# Review of a nanobody against a bacterial pyridoxamine 5'-phosphate oxidase domain protein

An arginine on a target helix stood out at this site, met in the starting model by an aspartate, a tryptophan, a stretch of backbone and another arginine from the nanobody. The target was a bacterial pyridoxamine 5'-phosphate oxidase N-terminal domain-containing protein. Nothing here was measured; every structure and effect was predicted.

Target sequence: MPLSPDVRALLEEPNFAHLATLMPDGSPHSAPVWVGVEGDRILIATGDGSLKGKNTKRDPRVSLSVVAMDNPYREAQLRGRVVERRPDPKLEVIDRISRKYTGKEFSMRGNPEQRVVLVIEVERARYTVLPFRHALPKHG

Starting nanobody: QVQLVESGGGLVQVGGSLRLSCVVSGSTFNSYAIGWYRQAPGKRREMVADIYSSGYTNYAGSVKGRFTISRDNAKKTSYLQMNNVKPEDTGVYYCRLGWTDKYWGQGTQVTVSS

Here is the predicted structure of the unmutated complex.
Amino acid sequence: MPLSPDVRALLEEPNFAHLATLMPDGSPHSAPVWVGVEGDRILIATGDGSLKGKNTKRDPRVSLSVVAMDNPYREAQLRGRVVERRPDPKLEVIDRISRKYTGKEFSMRGNPEQRVVLVIEVERARYTVLPFRHALPKHG
Amino acid sequence: QVQLVESGGGLVQVGGSLRLSCVVSGSTFNSYAIGWYRQAPGKRREMVADIYSSGYTNYAGSVKGRFTISRDNAKKTSYLQMNNVKPEDTGVYYCRLGWTDKYWGQGTQVTVSS
């Protein structure tokens, strides 16, 4: 489906997405991930043998929740499926994603032949800006 | 078919400025990121700047503060404004549509002379 401008902005900005996948017994698993956006599809670079790699190979259904780093009440909820598993043996996709989040190439260069990009087609999306102010603790 | 054509390259003195253009045809431009890359002789092609469809930009550390990427969706064009150029900016500059290897321009040469 086409991504709305608001959903697209959340995904293109360096926000964490929380990817849900299905375990072999059908129970949910959730983990924070980096994302890229290509057209109307979401890119997640991972190891092919990772838990999210294995889960999505068996069952392609996924969901994502995203909150903005600068406003945790600007949020999106997405449901979709993995429609392509693109090899990334030269680490080109993960390096471009890493630069978005950290300003540097991806630091974990081991096992590049096991790197894949999960390409996610979005089937449902909801964007919301909740009317709250967040109290953020100082960390230093 | 998708085509990307870079222009605006040439000779520029150290500390000078140059503006590169990338015109995209045959594609849905508005929903795709545009990247600028460069390749110096004997080196790998490296990312210089990205601009996403939302307007979010990202720069390589070596060009941050000196280069500015922009896009004009109506003209299906991306621009790379190069200011305060240095000898290490010499190379062939390519634009790229999206995140795959399918859609690259032919490149435009930038040569920085002292």

Numbering runs sequentially along each chain, without an antibody scheme. Each mutant was built from and compared with the current lead, initially the starting nanobody.

## Tyr56 to Ser and Asp101 to Thr

The first mutant changed Tyr56 to Ser in CDR2 and Asp101 to Thr in CDR3. The tyrosine had rested against target Glu13 and Pro14, and the aspartate had sat near target Glu92. The pair was computed to be strongly unfavorable. No reliable binding pose emerged, and the effects of the two edits could not be separated.

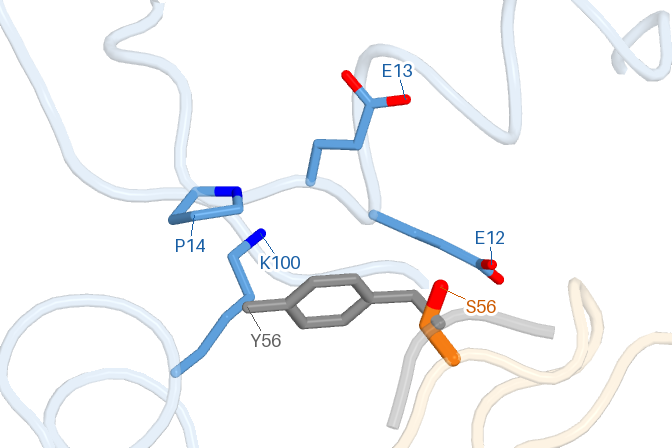
Tyr56 to Ser, with the old side chain in gray, the new one in orange, and target Glu12, Glu13, Pro14 and Lys100 in blue. Each close-up shows one of several predicted models, with close polar atoms joined by dashes; the text counts only contacts that most of the models share.

## Asn58 to Val

Asn58 to Val replaced a CDR2 residue that hydrogen bonded to the backbone of target Arg99. The predicted effect was positive, and the mutant became the current lead. Valine lay against target Arg99 and Lys100, suggesting that nonpolar contact with these long residues was worth more than the hydrogen bond.

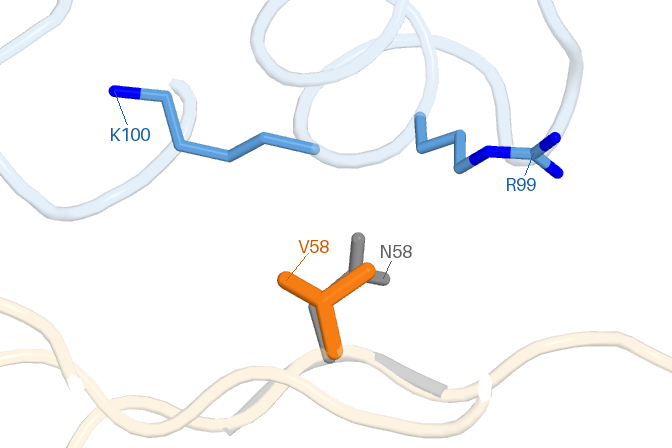
Asn58 to Val beside target Arg99 and Lys100.

## Asp101 to Tyr

Asp101 to Tyr exchanged the negative charge near target Glu92 for an aromatic ring. The calculation strongly disfavored it. Tyrosine made contact with Glu92 and removed the apparent repulsion, so the contacts did not explain the loss.

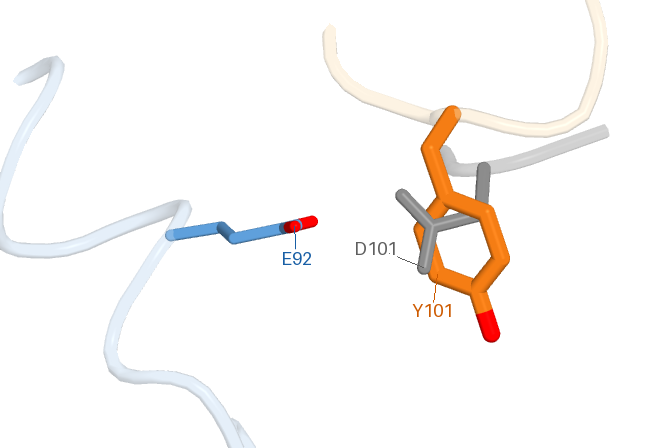
Asp101 to Tyr beside target Glu92.

## Asp101 to Ser

Asp101 to Ser substituted a small, neutral residue for the same acid near target Glu92. This edit was predicted to weaken binding. Serine kept no consistent target contact, and binder Tyr56 lost touch with target Glu13. Since both large and small replacements fared poorly, the aspartate may have helped to shape CDR3.

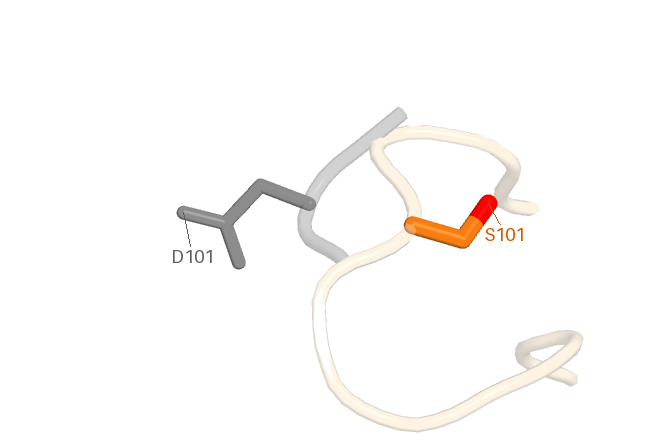
Asp101 to Ser, with the old binder laid onto the new pose and no target residue near enough to draw.

## Tyr52 to Asp

In CDR2, Tyr52 to Asp removed a ring that leaned on target Glu12 and Lys100. It was predicted to be highly deleterious, and the nanobody could no longer be placed with confidence. Lost aromatic surface and a new negative charge near Glu12 were both plausible causes.

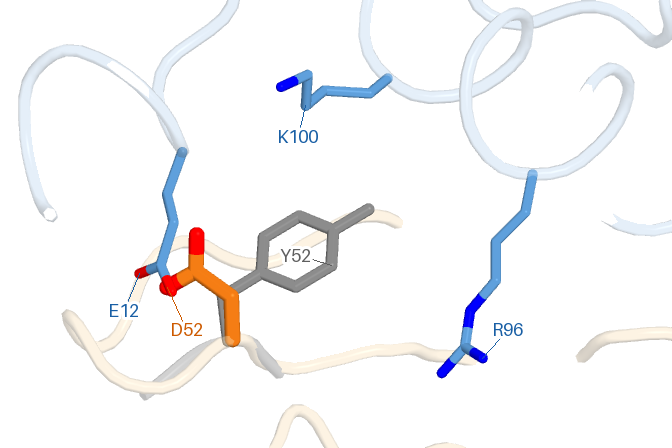
Tyr52 to Asp, laid onto the earlier pose, with target Glu12, Arg96 and Lys100.

## Ala33 to Ile

Ala33 to Ile enlarged a CDR1 side chain that only grazed target Arg96, the helical arginine. The edit was favored by the calculation and joined Val58 in the current lead. Isoleucine settled against that arginine, probably filling space that alanine had left open. Binder Tyr56 gained contact with target Lys100, and binder Trp99 with target Val37, although the backbone of binder Ser31 lost its hydrogen bond to target Arg8.

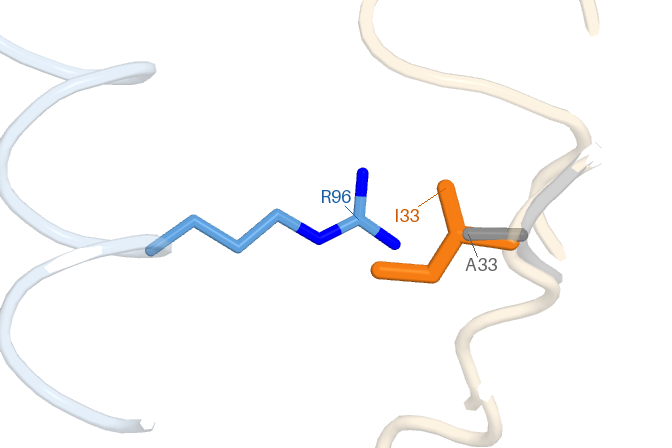
Ala33 to Ile beside target Arg96.

## Ser31 to Thr

Ser31 to Thr added a methyl group to a CDR1 residue touching target Gly39. The change was predicted to be about neutral and was not kept. Threonine touched target Arg8 and Gly39 and formed a backbone-to-backbone hydrogen bond with the latter, but the added contacts brought no evident advantage.

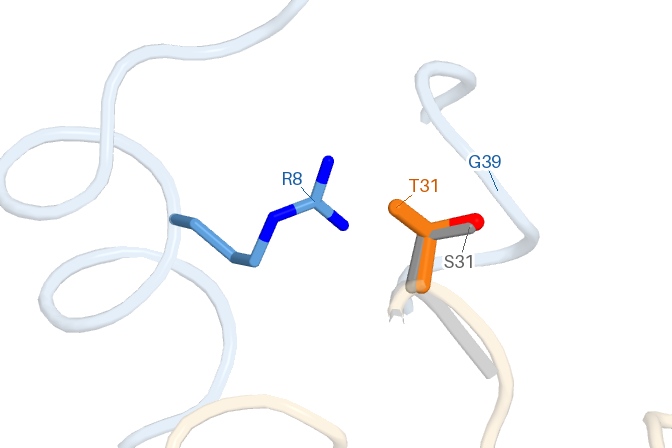
Ser31 to Thr with target Arg8 and Gly39.

## Ser54 to Asp

Ser54 to Asp altered a CDR2 residue that touched target Ala9 and hydrogen bonded to target Glu12 through both backbone and side chain. The predicted effect was strongly negative. No dependable pose was found, probably because a hydrogen bond donor facing the glutamate had become a like charge.

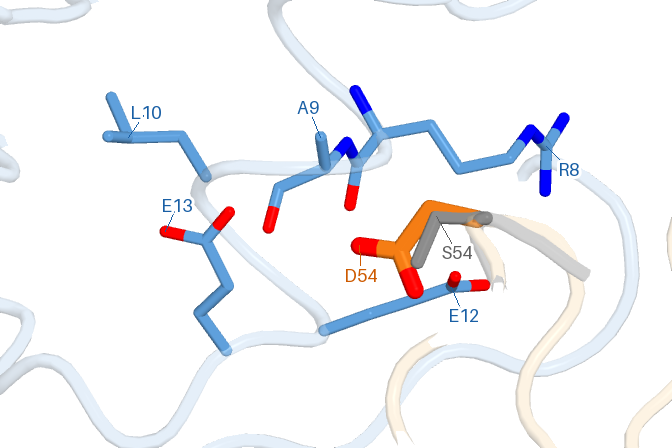
Ser54 to Asp, laid onto the earlier pose, with target Arg8, Ala9, Leu10, Glu12 and Glu13.

## Trp99 to Phe

Trp99 to Phe shrank the CDR3 ring nestled among target Gly36, Val37, Glu38, Leu43, Val93, Arg96 and Ile97. The tryptophan also hydrogen bonded to the Val37 backbone. The mutant was computed to be unfavorable. Phenylalanine retained most of these neighbors, and its backbone bonded to target Glu38 and Arg96, but it lost Gly36 and Val37. The pocket appeared to suit the indole's greater reach and its NH donor.

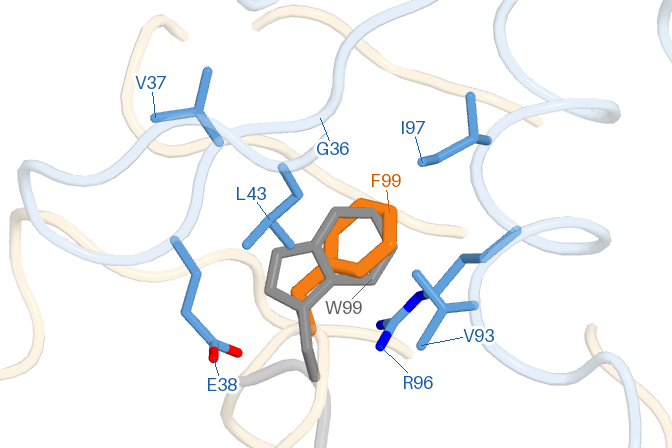
Trp99 to Phe among target Gly36, Val37, Glu38, Leu43, Val93, Arg96 and Ile97.

## Val58 to Ile

Val58 to Ile lengthened the side chain lying against target Arg99 and Lys100. The calculation disfavored this mutant. Isoleucine touched only Lys100, which binder Tyr56 no longer reached. With valine ahead of both asparagine and isoleucine, the position seemed to call for a compact nonpolar group.

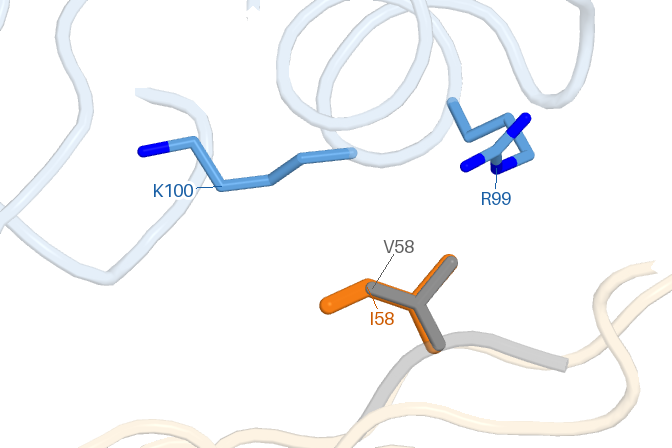
Val58 to Ile with target Arg99 and Lys100.

## Ser54 to Asn

Ser54 to Asn put a neutral amide in place of the serine that touched target Ala9 and bonded to target Glu12. It was predicted to weaken binding greatly. Asparagine still met Glu12 and kept the backbone bond, but the side-chain bond and the Ala9 contact disappeared, and binder Tyr56 parted from target Glu13. Charge alone therefore could not cover both results here; serine's small size and hydroxyl probably mattered.

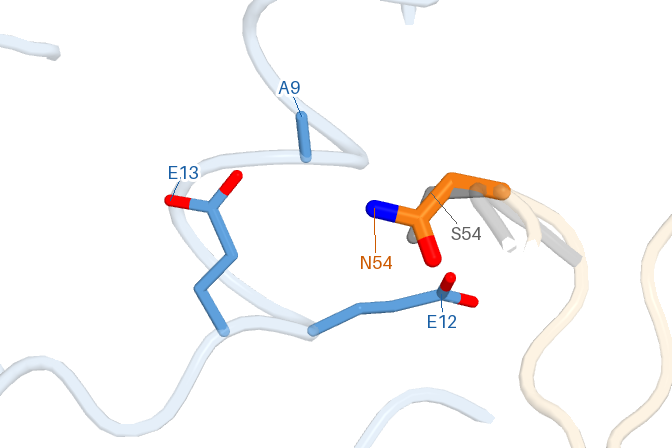
Ser54 to Asn with target Ala9, Glu12 and Glu13.

## Tyr32 to Pro and Asp50 to Ala

Tyr32 to Pro removed a CDR1 ring lying on target Glu38 and Gly39, while Asp50 to Ala removed a CDR2 salt bridge to target Arg96. Together they were predicted to be severely deleterious, leaving no trustworthy pose. Proline may have distorted the loop, or the salt bridge may have been needed; neither edit was tested alone.

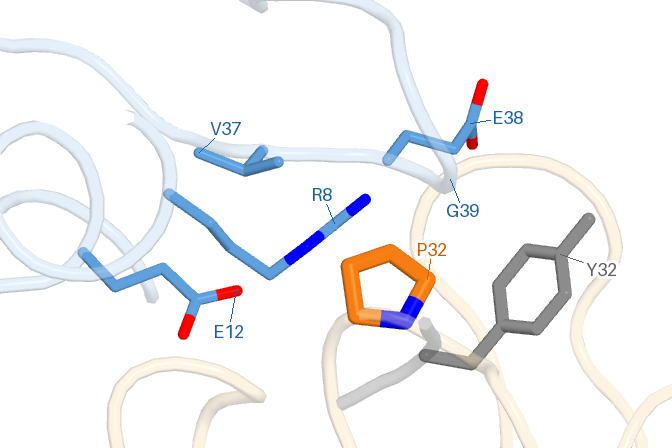
Tyr32 to Pro, laid onto the earlier pose, with target Arg8, Glu12, Val37, Glu38 and Gly39.

## Ile34 to Val and Tyr52 to Trp

Ile34 to Val trimmed a CDR1 residue in marginal contact with target Arg96, and Tyr52 to Trp enlarged the ring against target Glu12 and Lys100. The combination was predicted to strengthen binding, and both edits entered the current lead. Val34 remained marginal, whereas Trp52 kept the old contacts and reached target Gly36. Binder Ser53 gained a hydrogen bond to target Arg8, and binder Ser54 fitted more closely against Glu12. The larger ring offered a possible explanation, but no mutant isolated its contribution.

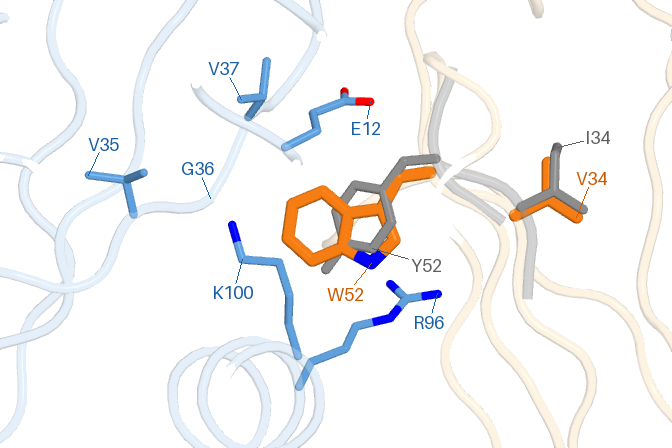
Tyr52 to Trp and Ile34 to Val with target Glu12, Val35, Gly36, Val37, Arg96 and Lys100.

## Ser53 to Arg and Arg96 to Leu

This mutant combined Ser53 to Arg in CDR2 with Arg96 to Leu in the binder's CDR3. The serine had hydrogen bonded to target Arg8 and Glu12; binder Arg96 had formed a salt bridge with target Glu92 while lying near target Arg96. The pair was computed to be unfavorable. Arg53 kept the backbone bond to Glu12 but brought positive charge against Arg8, and Leu96 scarcely reached target Arg96. Binder Ser31 and Tyr32 also drew away from target Gly39, and binder Asp50 fitted less closely against target Arg96. Repulsion and lost polar bonds could each have contributed.

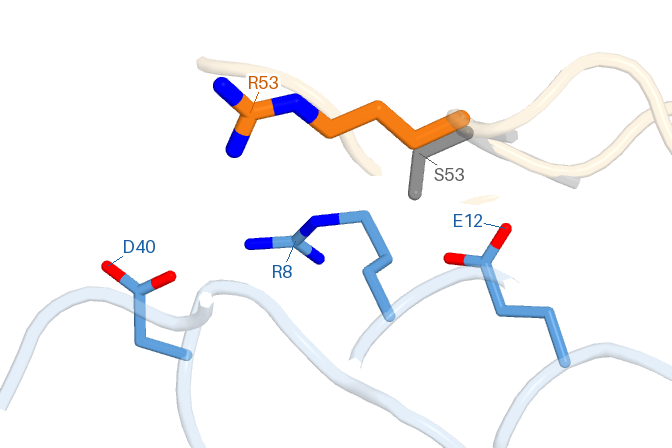
Ser53 to Arg with target Arg8, Glu12 and Asp40.

## Arg96 to Trp

Arg96 to Trp changed only the binder arginine that paired with target Glu92 and neighbored target Arg96. The calculation disfavored it heavily. Tryptophan lay against the target arginine, but the salt bridge was gone, as in the leucine mutant. That ion pair probably outweighed the nearby like charge.

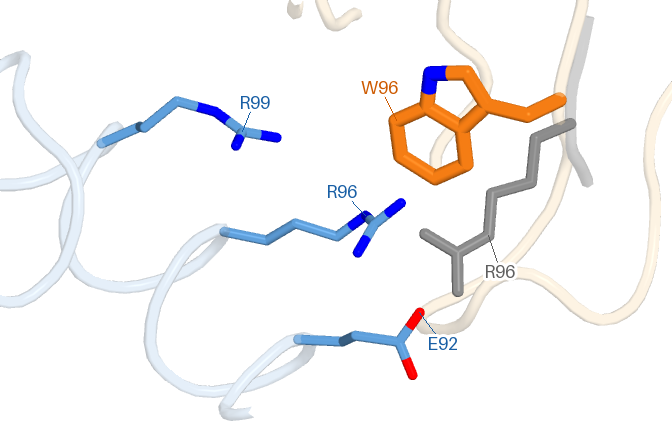
Binder Arg96 to Trp with target Glu92, Arg96 and Arg99.

## The resulting design

The best design carried Ala33 to Ile, Ile34 to Val, Tyr52 to Trp and Asn58 to Val. It was computed to be far more favorable than the start, with a confidently modelled interface.

Final nanobody: QVQLVESGGGLVQVGGSLRLSCVVSGSTFNSYIVGWYRQAPGKRREMVADIWSSGYTVYAGSVKGRFTISRDNAKKTSYLQMNNVKPEDTGVYYCRLGWTDKYWGQGTQVTVSS

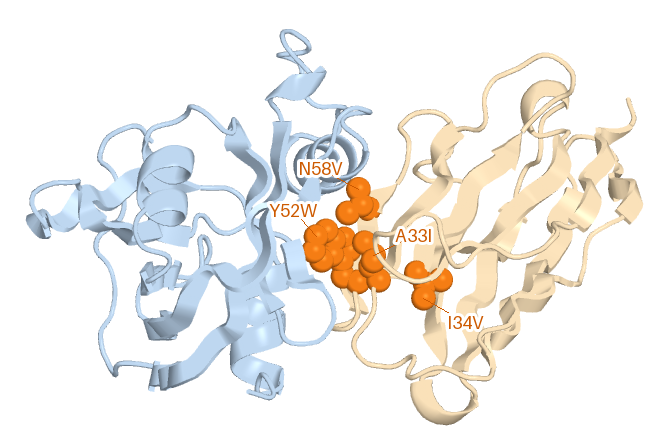
The final complex, with the target in pale blue, the binder in pale orange, and side chains that differ from the start as orange spheres.

## What the predictions favored

The predictions favored surrounding target Arg96 with a larger aliphatic side chain at binder position 33 and a tryptophan at 99, whose indole also bonded to the target Val37 backbone. The salt bridge from binder Asp50 and the backbone bond from binder Gly98 persisted, though neither was tested in isolation. Around target Glu12, the preferred binder offered small hydroxyl residues at 53 and 54, with firmer evidence for Ser54, and an aromatic ring at 52, best as tryptophan alongside Val34. Valine at binder position 58 suited target Arg99 and Lys100, and the tyrosines at 32 and 56 stayed, having been replaced only in disfavored pairs.

The calculations argued against acids at binder positions 52 and 54, extra bulk at 54 or beyond valine at 58, and a smaller ring at 99. They also favored keeping binder Arg96 and Asp101: each lay near a like charge on the target, yet every mutant that replaced either was predicted to bind more weakly.